# Substitutions in a minibinder against a Nakamurella WXG protein

The target is a Nakamurella protein of the WXG100 family, or possibly one domain of it. Its binding site is a largely helical surface, mixing hydrophobic and polar side chains, against which a 64-residue binder lays two helices. All complexes here are computer models, so every binding outcome is a prediction.

Target: MSLVGMDVDVVKGIGKDLGTQAQAIQTSINAINKLLDNAKQNWKGKDSDHFEQLWHGQYQGQMRKIQSDIEDLGKAAIKNAGEQERTSGSY

Starting binder: ESEAIKVLTEIESRIEDGIKKIKAFAKVADEEYADDIAEILEGLEDILEDIQDLIEEEEEEEEE

Predicted structure:
Amino acid sequence: MSLVGMDVDVVKGIGKDLGTQAQAIQTSINAINKLLDNAKQNWKGKDSDHFEQLWHGQYQGQMRKIQSDIEDLGKAAIKNAGEQERTSGSY
Amino acid sequence: ESEAIKVLTEIESRIEDGIKKIKAFAKVADEEYADDIAEILEGLEDILEDIQDLIEEEEEEEEE
């Protein structure tokens, strides 16, 4: 079997690691949102407004999509590994 | 003054770490996922570059 057809338990572990990475990206999104809430007190000027516009207009959506895509990859890897295990054992 | 740079730098580090982990997954992932992985890496690298540009712009404006 190819490298990507290796041990089911290893593939499932990698899928769980991707889920952890998706959570790390979500944490980064939350940290940026908290920064912007605090920036009205501590980060003054044109650059704070510029980043806020880019964040809400582009970056937050892109990071949420990336988070969702990574989560889906992890779930697909776990599901595919389970299906390969059942198919191999059933026939 | 430099609080914005500090937070942007922290996020830069988190995105870099995510890129490293996705590249490690790419080495073992089924070729079926190769396009999805490339799209994710491209998106993270684009965001990383924009964060780095914002850090540079913030540093230049603070010098004036």
């Amino acid at each position: 079997m190819s490298l990507v057809g290796m041990d089911v338990d290893v593939v499932k572990g990698i899928g769980k690691d991707l889920g952890t990475q998706a959570q790390a990206i979500q944490t980064s999104i939350n940290a940026i949102n908290k920064l912007l809430d605090n920036a009205k007190q501590n980060w003054k000027g044109k650059d704070s407004d510029h980043f806020e516009q880019l964040w809400h207009g582009q970056y937050q959506g892109q990071m949420r999509k990336i988070q969702s895509d990574i989560e889906d990859l992890g779930k697909a890897a776990i599901k595919n590994a389970g299906e390969q295990e059942r198919t191999s054992g059933s026939y | 003054e430099s609080e914005a740079i500090k937070v942007l730098t922290e996020i830069e580090s988190r995105i870099e770490d995510g890129i490293k982990k996705i590249k490690a997954f790419a080495k073992v992932a089924d070729e079926e996922y190769a396009d999805d992985i490339a799209e994710i890496l491209e998106g993270l690298e684009d965001i990383l570059e924009d964060i780095q540009d914002l850090i540079e712009e913030e540093e230049e404006e603070e010098e004036e």

Substitutions are always in the binder. Each variant is built on the current lead, initially the starting binder, and compared with it.

## D30L + Y33M

Problem: In the binder's loop, D30 grazes target N80, while Y33 packs against target L73 and A76 and hydrogen-bonds to the A76 backbone. How would D30L + Y33M change the interaction?

Solution: It is predicted to weaken it, and no reliable pose emerges. Methionine lacks tyrosine's ring and hydroxyl, a plausible cost, though D30L may also contribute.

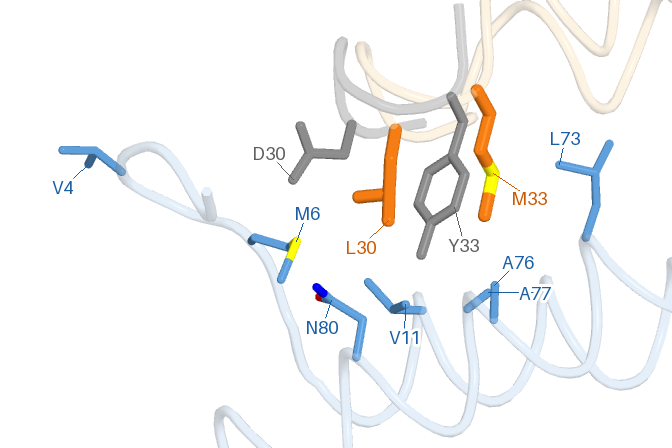
D30L and Y33M near target L73, A76 and N80, with old side chains gray, new ones orange and target residues blue. Here and below, any dashes link polar atoms that lie close in one sampled model; only those that persist from model to model count as bonds in the text.

## V7Y + L44V

Problem: V7 in helix 1 rests on target L35, and L44 in helix 2 on target I66. True or false: V7Y + L44V would boost affinity.

Solution: False; predicted affinity falls, and the binder's placement is uncertain. Tyrosine may crowd L35, or the shorter valine may fall short of I66.

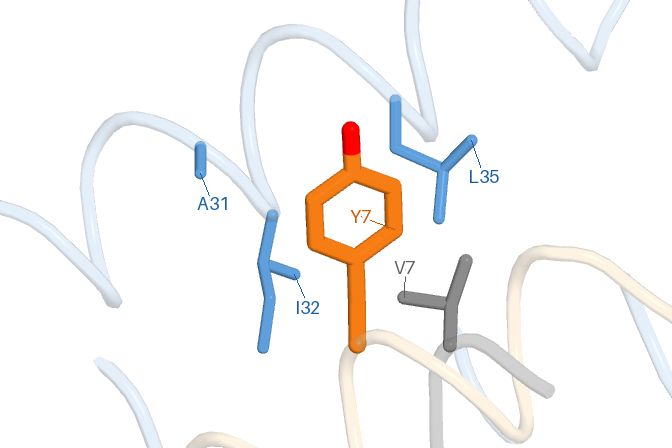
V7Y beside target A31, I32 and L35.

## I11V + L44F + I47V

Problem: I11 contacts target I32, L44 meets target I66, and I47 lies against target Q62 and M63. Is I11V + L44F + I47V favourable for binding?

Solution: No, it is predicted to be unfavourable, with no dependable pose. All three side chains remain hydrophobic, which suggests that shape matters too.

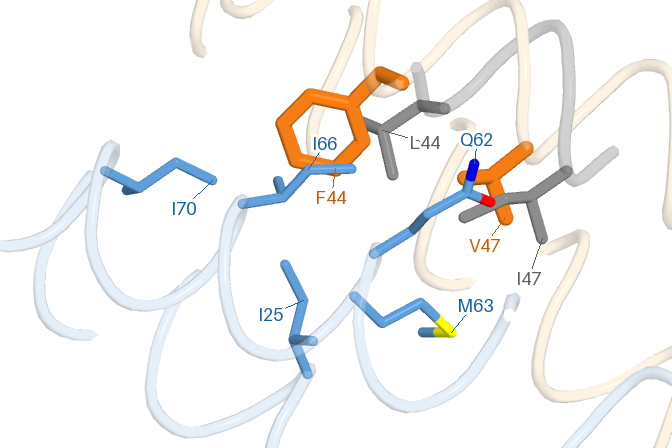
L44F and I47V near target Q62, M63 and I66.

## L8Y + F25M

Problem: In helix 1, L8 touches target F51, and F25 covers target I14 and L18. How would L8Y + F25M affect the interaction?

Solution: It is predicted to strengthen it greatly, and this variant becomes the current lead. Y8 packs against both target W43 and F51, while M25 meets target D17, L18 and Q21. The pose shifts, bringing binder E3 and V7 onto W43 but breaking the salt bridge from binder E39 to target K65. A ring plausibly suits the aromatic patch, although neither substitution is tested alone.

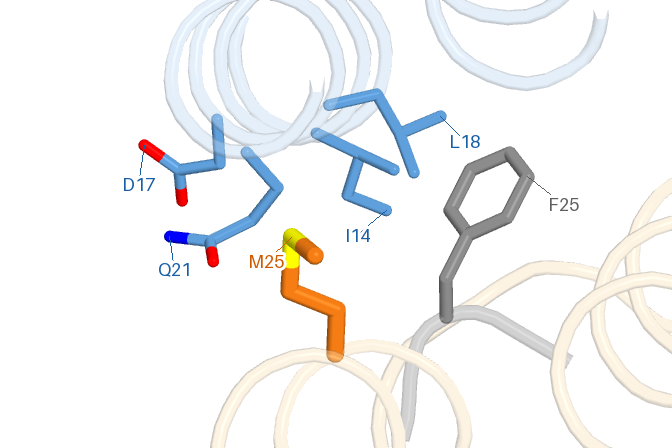
F25M among target I14, D17, L18 and Q21.

## E10W + L44S

Problem: E10 leans on target L35, and L44 on target I66. True or false: E10W + L44S would raise affinity.

Solution: False; computed affinity drops sharply, and the pose is unresolved. Small, polar serine probably covers I66 poorly, and tryptophan may be too bulky.

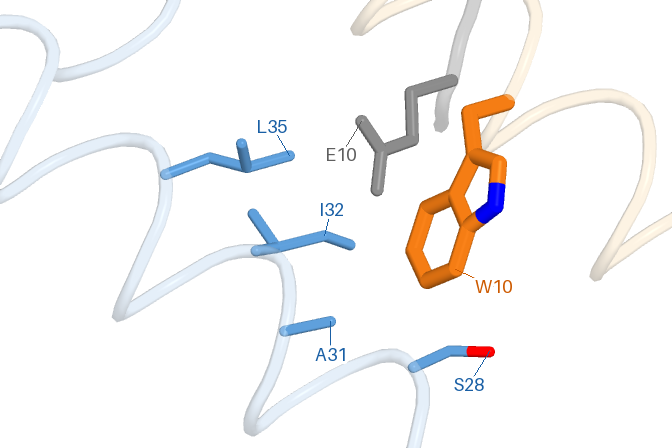
E10W near target A31, I32 and L35.

## K21N

Problem: K21 in helix 1 packs against target Q21. Is K21N a favourable change?

Solution: It is predicted to be neutral, so K21 stays. Asparagine keeps the Q21 contact, suggesting that neither lysine's length nor its charge is needed.

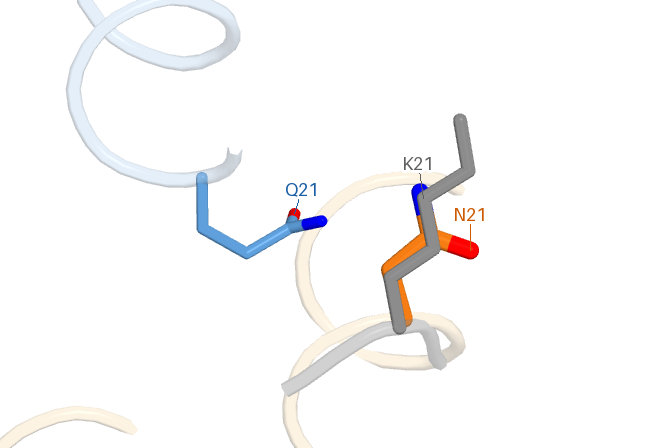
K21N beside target Q21.

## Y8R + E31K

Problem: Y8 sits against target W43 and F51, while loop residue E31 has no lasting target contact. What would Y8R + E31K do to the interaction?

Solution: It is predicted to weaken it greatly. R8 keeps F51 and hydrogen-bonds to the backbone of target D47, but both it and binder E3 lose W43. K31 still makes no steady contact. The hydrogen bond seems a poor exchange for aromatic packing, though K31 could act indirectly.

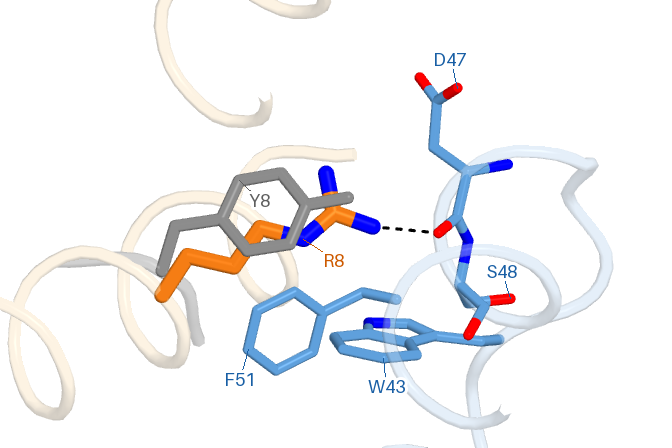
Y8R near target W43, D47 and F51.

## A4F + I11A + R14H

Problem: In helix 1, A4 touches target W43, I11 spans target I32 and F51, and R14 lies along target S28 and A31. True or false: A4F + I11A + R14H would improve affinity.

Solution: False; predicted affinity is much lower, with no trustworthy pose. Alanine could leave a hollow at position 11 and phenylalanine could crowd W43, but the three effects cannot be separated.

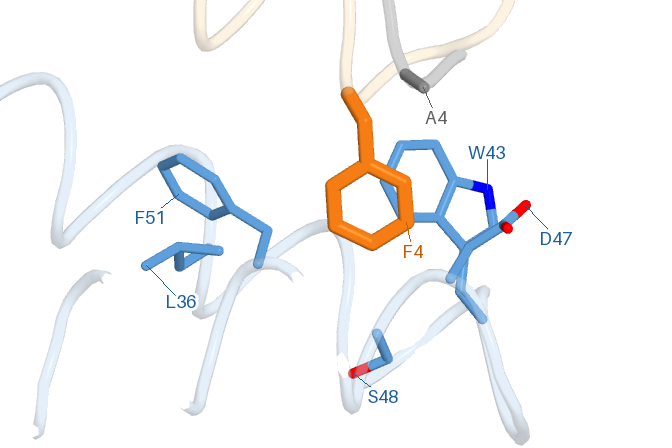
A4F near target L36, W43 and F51.

## A4V + Y8A + I40F

Problem: A4 contacts target W43, Y8 contacts target W43 and F51, and I40 in helix 2 meets target D69 and I70. Does A4V + Y8A + I40F favour binding?

Solution: No, it is predicted to be strongly unfavourable. V4 retains W43 and F40 adds target L73, but A8 reaches only F51. Losing the ring at position 8 is again a likely contributor.

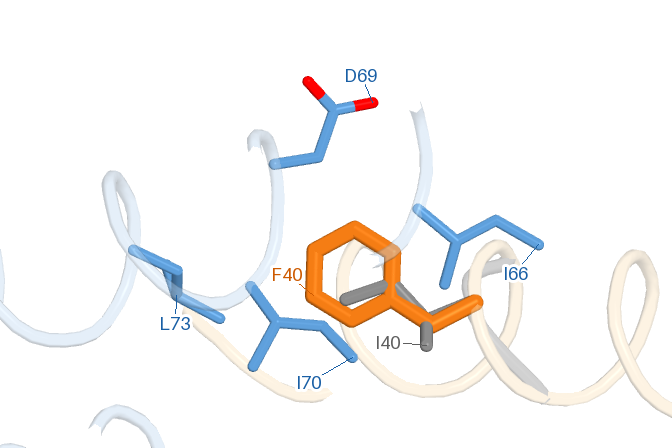
I40F among target I66, D69, I70 and L73.

## M25I

Problem: M25 packs against target D17, L18 and Q21. How would M25I change the interaction?

Solution: It is predicted to strengthen it, giving a new current lead. I25 keeps D17 and L18 but releases Q21, and binder A29 now reaches target I14. The compact, branched side chain may let this end of helix 1 settle more snugly.

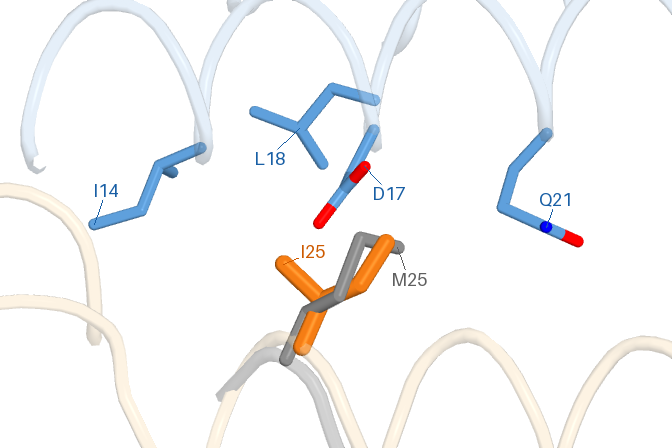
M25I beside target I14, D17, L18 and Q21.

## I11Y

Problem: I11 packs against target I32 and F51. True or false: I11Y would boost affinity.

Solution: False; modelled affinity goes down. Y11 keeps both neighbours and adds target W55, Y59 and M63. However, binder D50 loses its hydrogen bond to Y59, and binder A29 leaves target I14. The larger ring apparently gains contacts by disturbing the fit elsewhere.

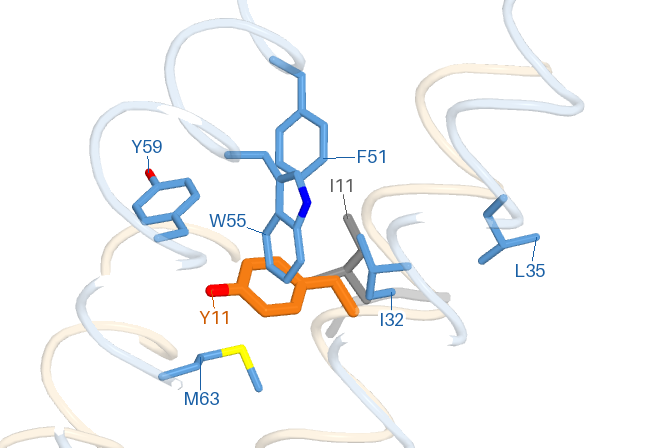
I11Y among target I32, F51, W55, Y59 and M63.

## I37T

Problem: I37 in helix 2 only brushes target L73. Is I37T favourable?

Solution: The prediction is neutral, and I37 stays. Threonine touches L73 just as lightly, so this position seems peripheral.

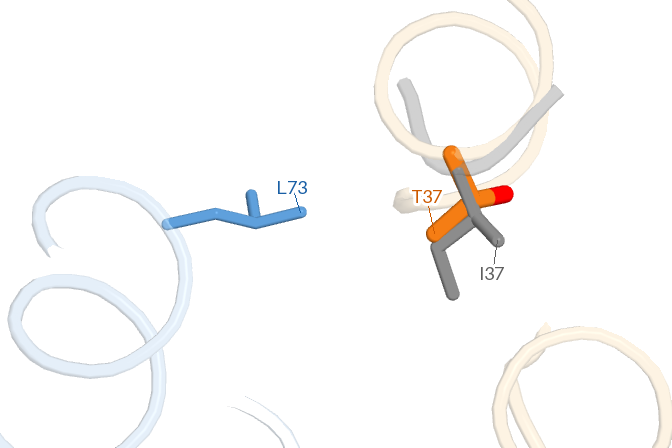
I37T near target L73.

## V7Y + G43Y

Problem: V7 packs against target L35 and W43, and G43 in helix 2 skims target I66. How would V7Y + G43Y alter the interaction?

Solution: It is predicted to weaken it severely, leaving the pose in doubt. Either position may lack room for a ring.

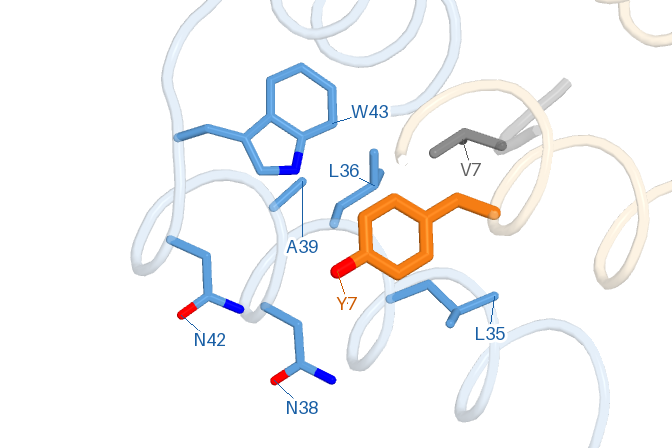
V7Y near target L35, A39, N42 and W43.

## E3K + Y8N

Problem: E3 lies against target N42 and W43, and Y8 against target W43 and F51. True or false: E3K + Y8N would increase affinity.

Solution: False; predicted affinity falls steeply, and no convincing pose is found. Asparagine probably cannot replace tyrosine's aromatic surface, although the charge reversal at position 3 may share the cost.

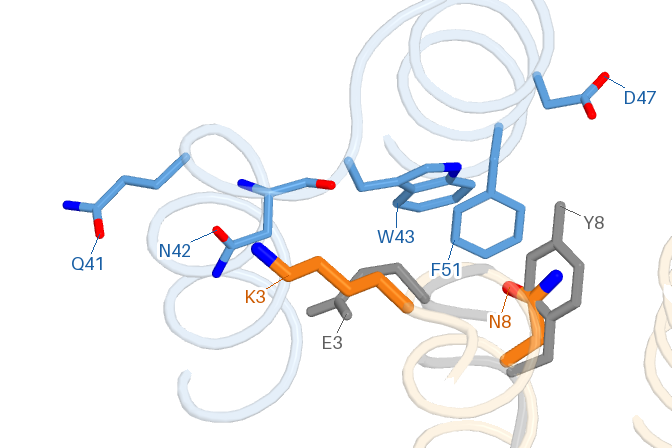
E3K and Y8N, laid onto the earlier design's pose, near target N42, W43 and F51.

## A4L + I25K + I40Q

Problem: A4 touches target W43, I25 meets target D17 and L18, and I40 meets target D69 and I70. Is A4L + I25K + I40Q a favourable change?

Solution: No, it is predicted to be highly unfavourable. L4 keeps W43, K25 forms a salt bridge with D17, and Q40 hydrogen-bonds to D69. Yet position 25 loses L18, binder A29 loses target I14, and binder Y33 loses target L73. The new polar bonds probably fail to repay the lost hydrophobic packing.

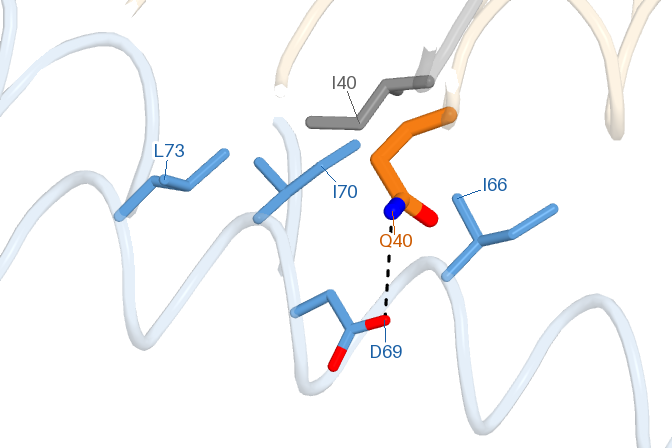
I40Q among target I66, D69, I70 and L73.

## V7Y + A29M + D50Y

Problem: V7 contacts target L35 and W43, A29 touches target I14, and D50 in helix 2 packs against and hydrogen-bonds to target Y59. What would V7Y + A29M + D50Y do to the interaction?

Solution: It is predicted to weaken it greatly, with no credible pose. All three substitutions add bulk, and D50Y removes the carboxylate that bonds to Y59. Any of these changes could be responsible.

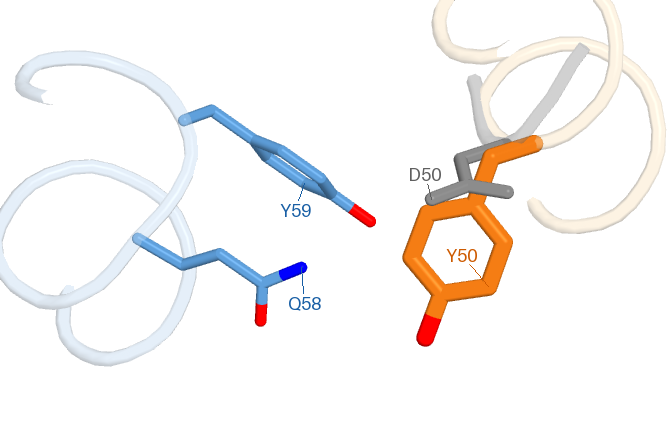
D50Y, laid onto the earlier design's pose, beside target Q58 and Y59.

## E3V + G18A + E32L

Problem: E3 packs against target N42 and W43, G18 in helix 1 makes no steady target contact, and loop residue E32 grazes target N80. True or false: E3V + G18A + E32L would boost affinity.

Solution: True; predicted affinity rises, and this variant becomes the current lead. V3 keeps N42 and W43, L32 reaches target M6 and V11, and binder Y33 hydrogen-bonds to the backbone of target A77. A18 stays clear of the target but may steady the helix. The new hydrophobic contacts plausibly help, though no substitution can be credited alone.

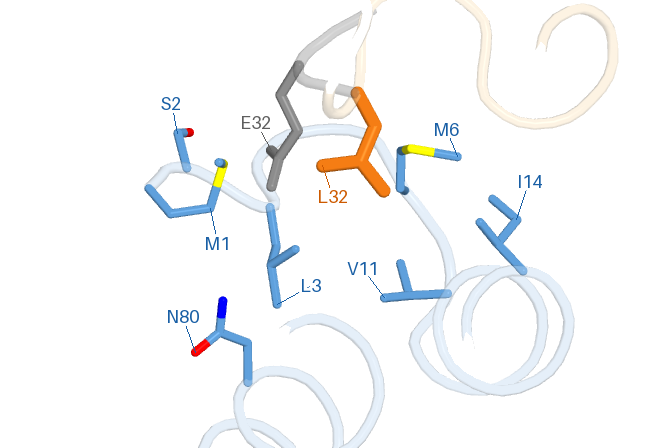
E32L near target M6, V11, I14 and N80.

## The final design

The best design overall carries E3V + L8Y + G18A + F25I + E32L relative to the start. It is predicted to bind far better, and its interface is modelled with confidence.

Final binder: ESVAIKVYTEIESRIEDAIKKIKAIAKVADELYADDIAEILEGLEDILEDIQDLIEEEEEEEEE

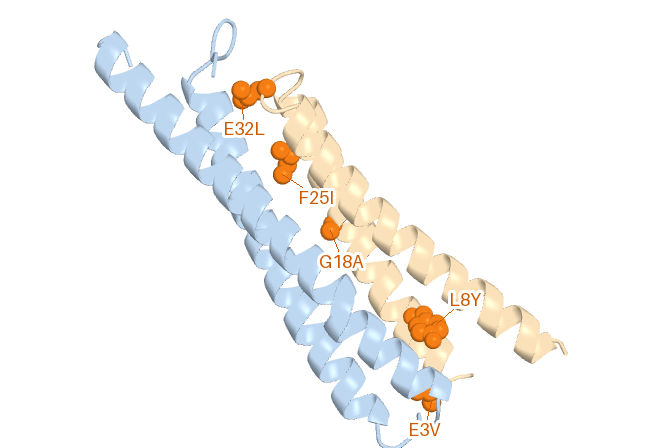
The final complex, with the target pale blue, the binder pale orange and side chains that differ from the start as orange spheres.

## What this target wants

Along helix 1, the predictions favour an aromatic residue at binder position 8 against target W43 and F51, surrounded by modest hydrophobic side chains: V3, A4, V7 and I11. Further along, they favour isoleucine at 25 against target L18. The best loop offers L32 to target M6 and V11, and Y33 to target L73 and A77. Helix 2 retains I40 on target I70, L44 on target I66, and I47 and the hydrogen-bonding D50 on target Y59. Binder positions 21 and 37 tolerate the polar replacements tried.

The predictions disfavour tyrosine at binder position 11, and every variant with tyrosine at 7, without it at 8, or without leucine at 44. They also discourage trading hydrophobic packing for polar bonds. Apart from positions 11, 21, 25 and 37, these preferences are inferred from combined substitutions and are correspondingly less certain.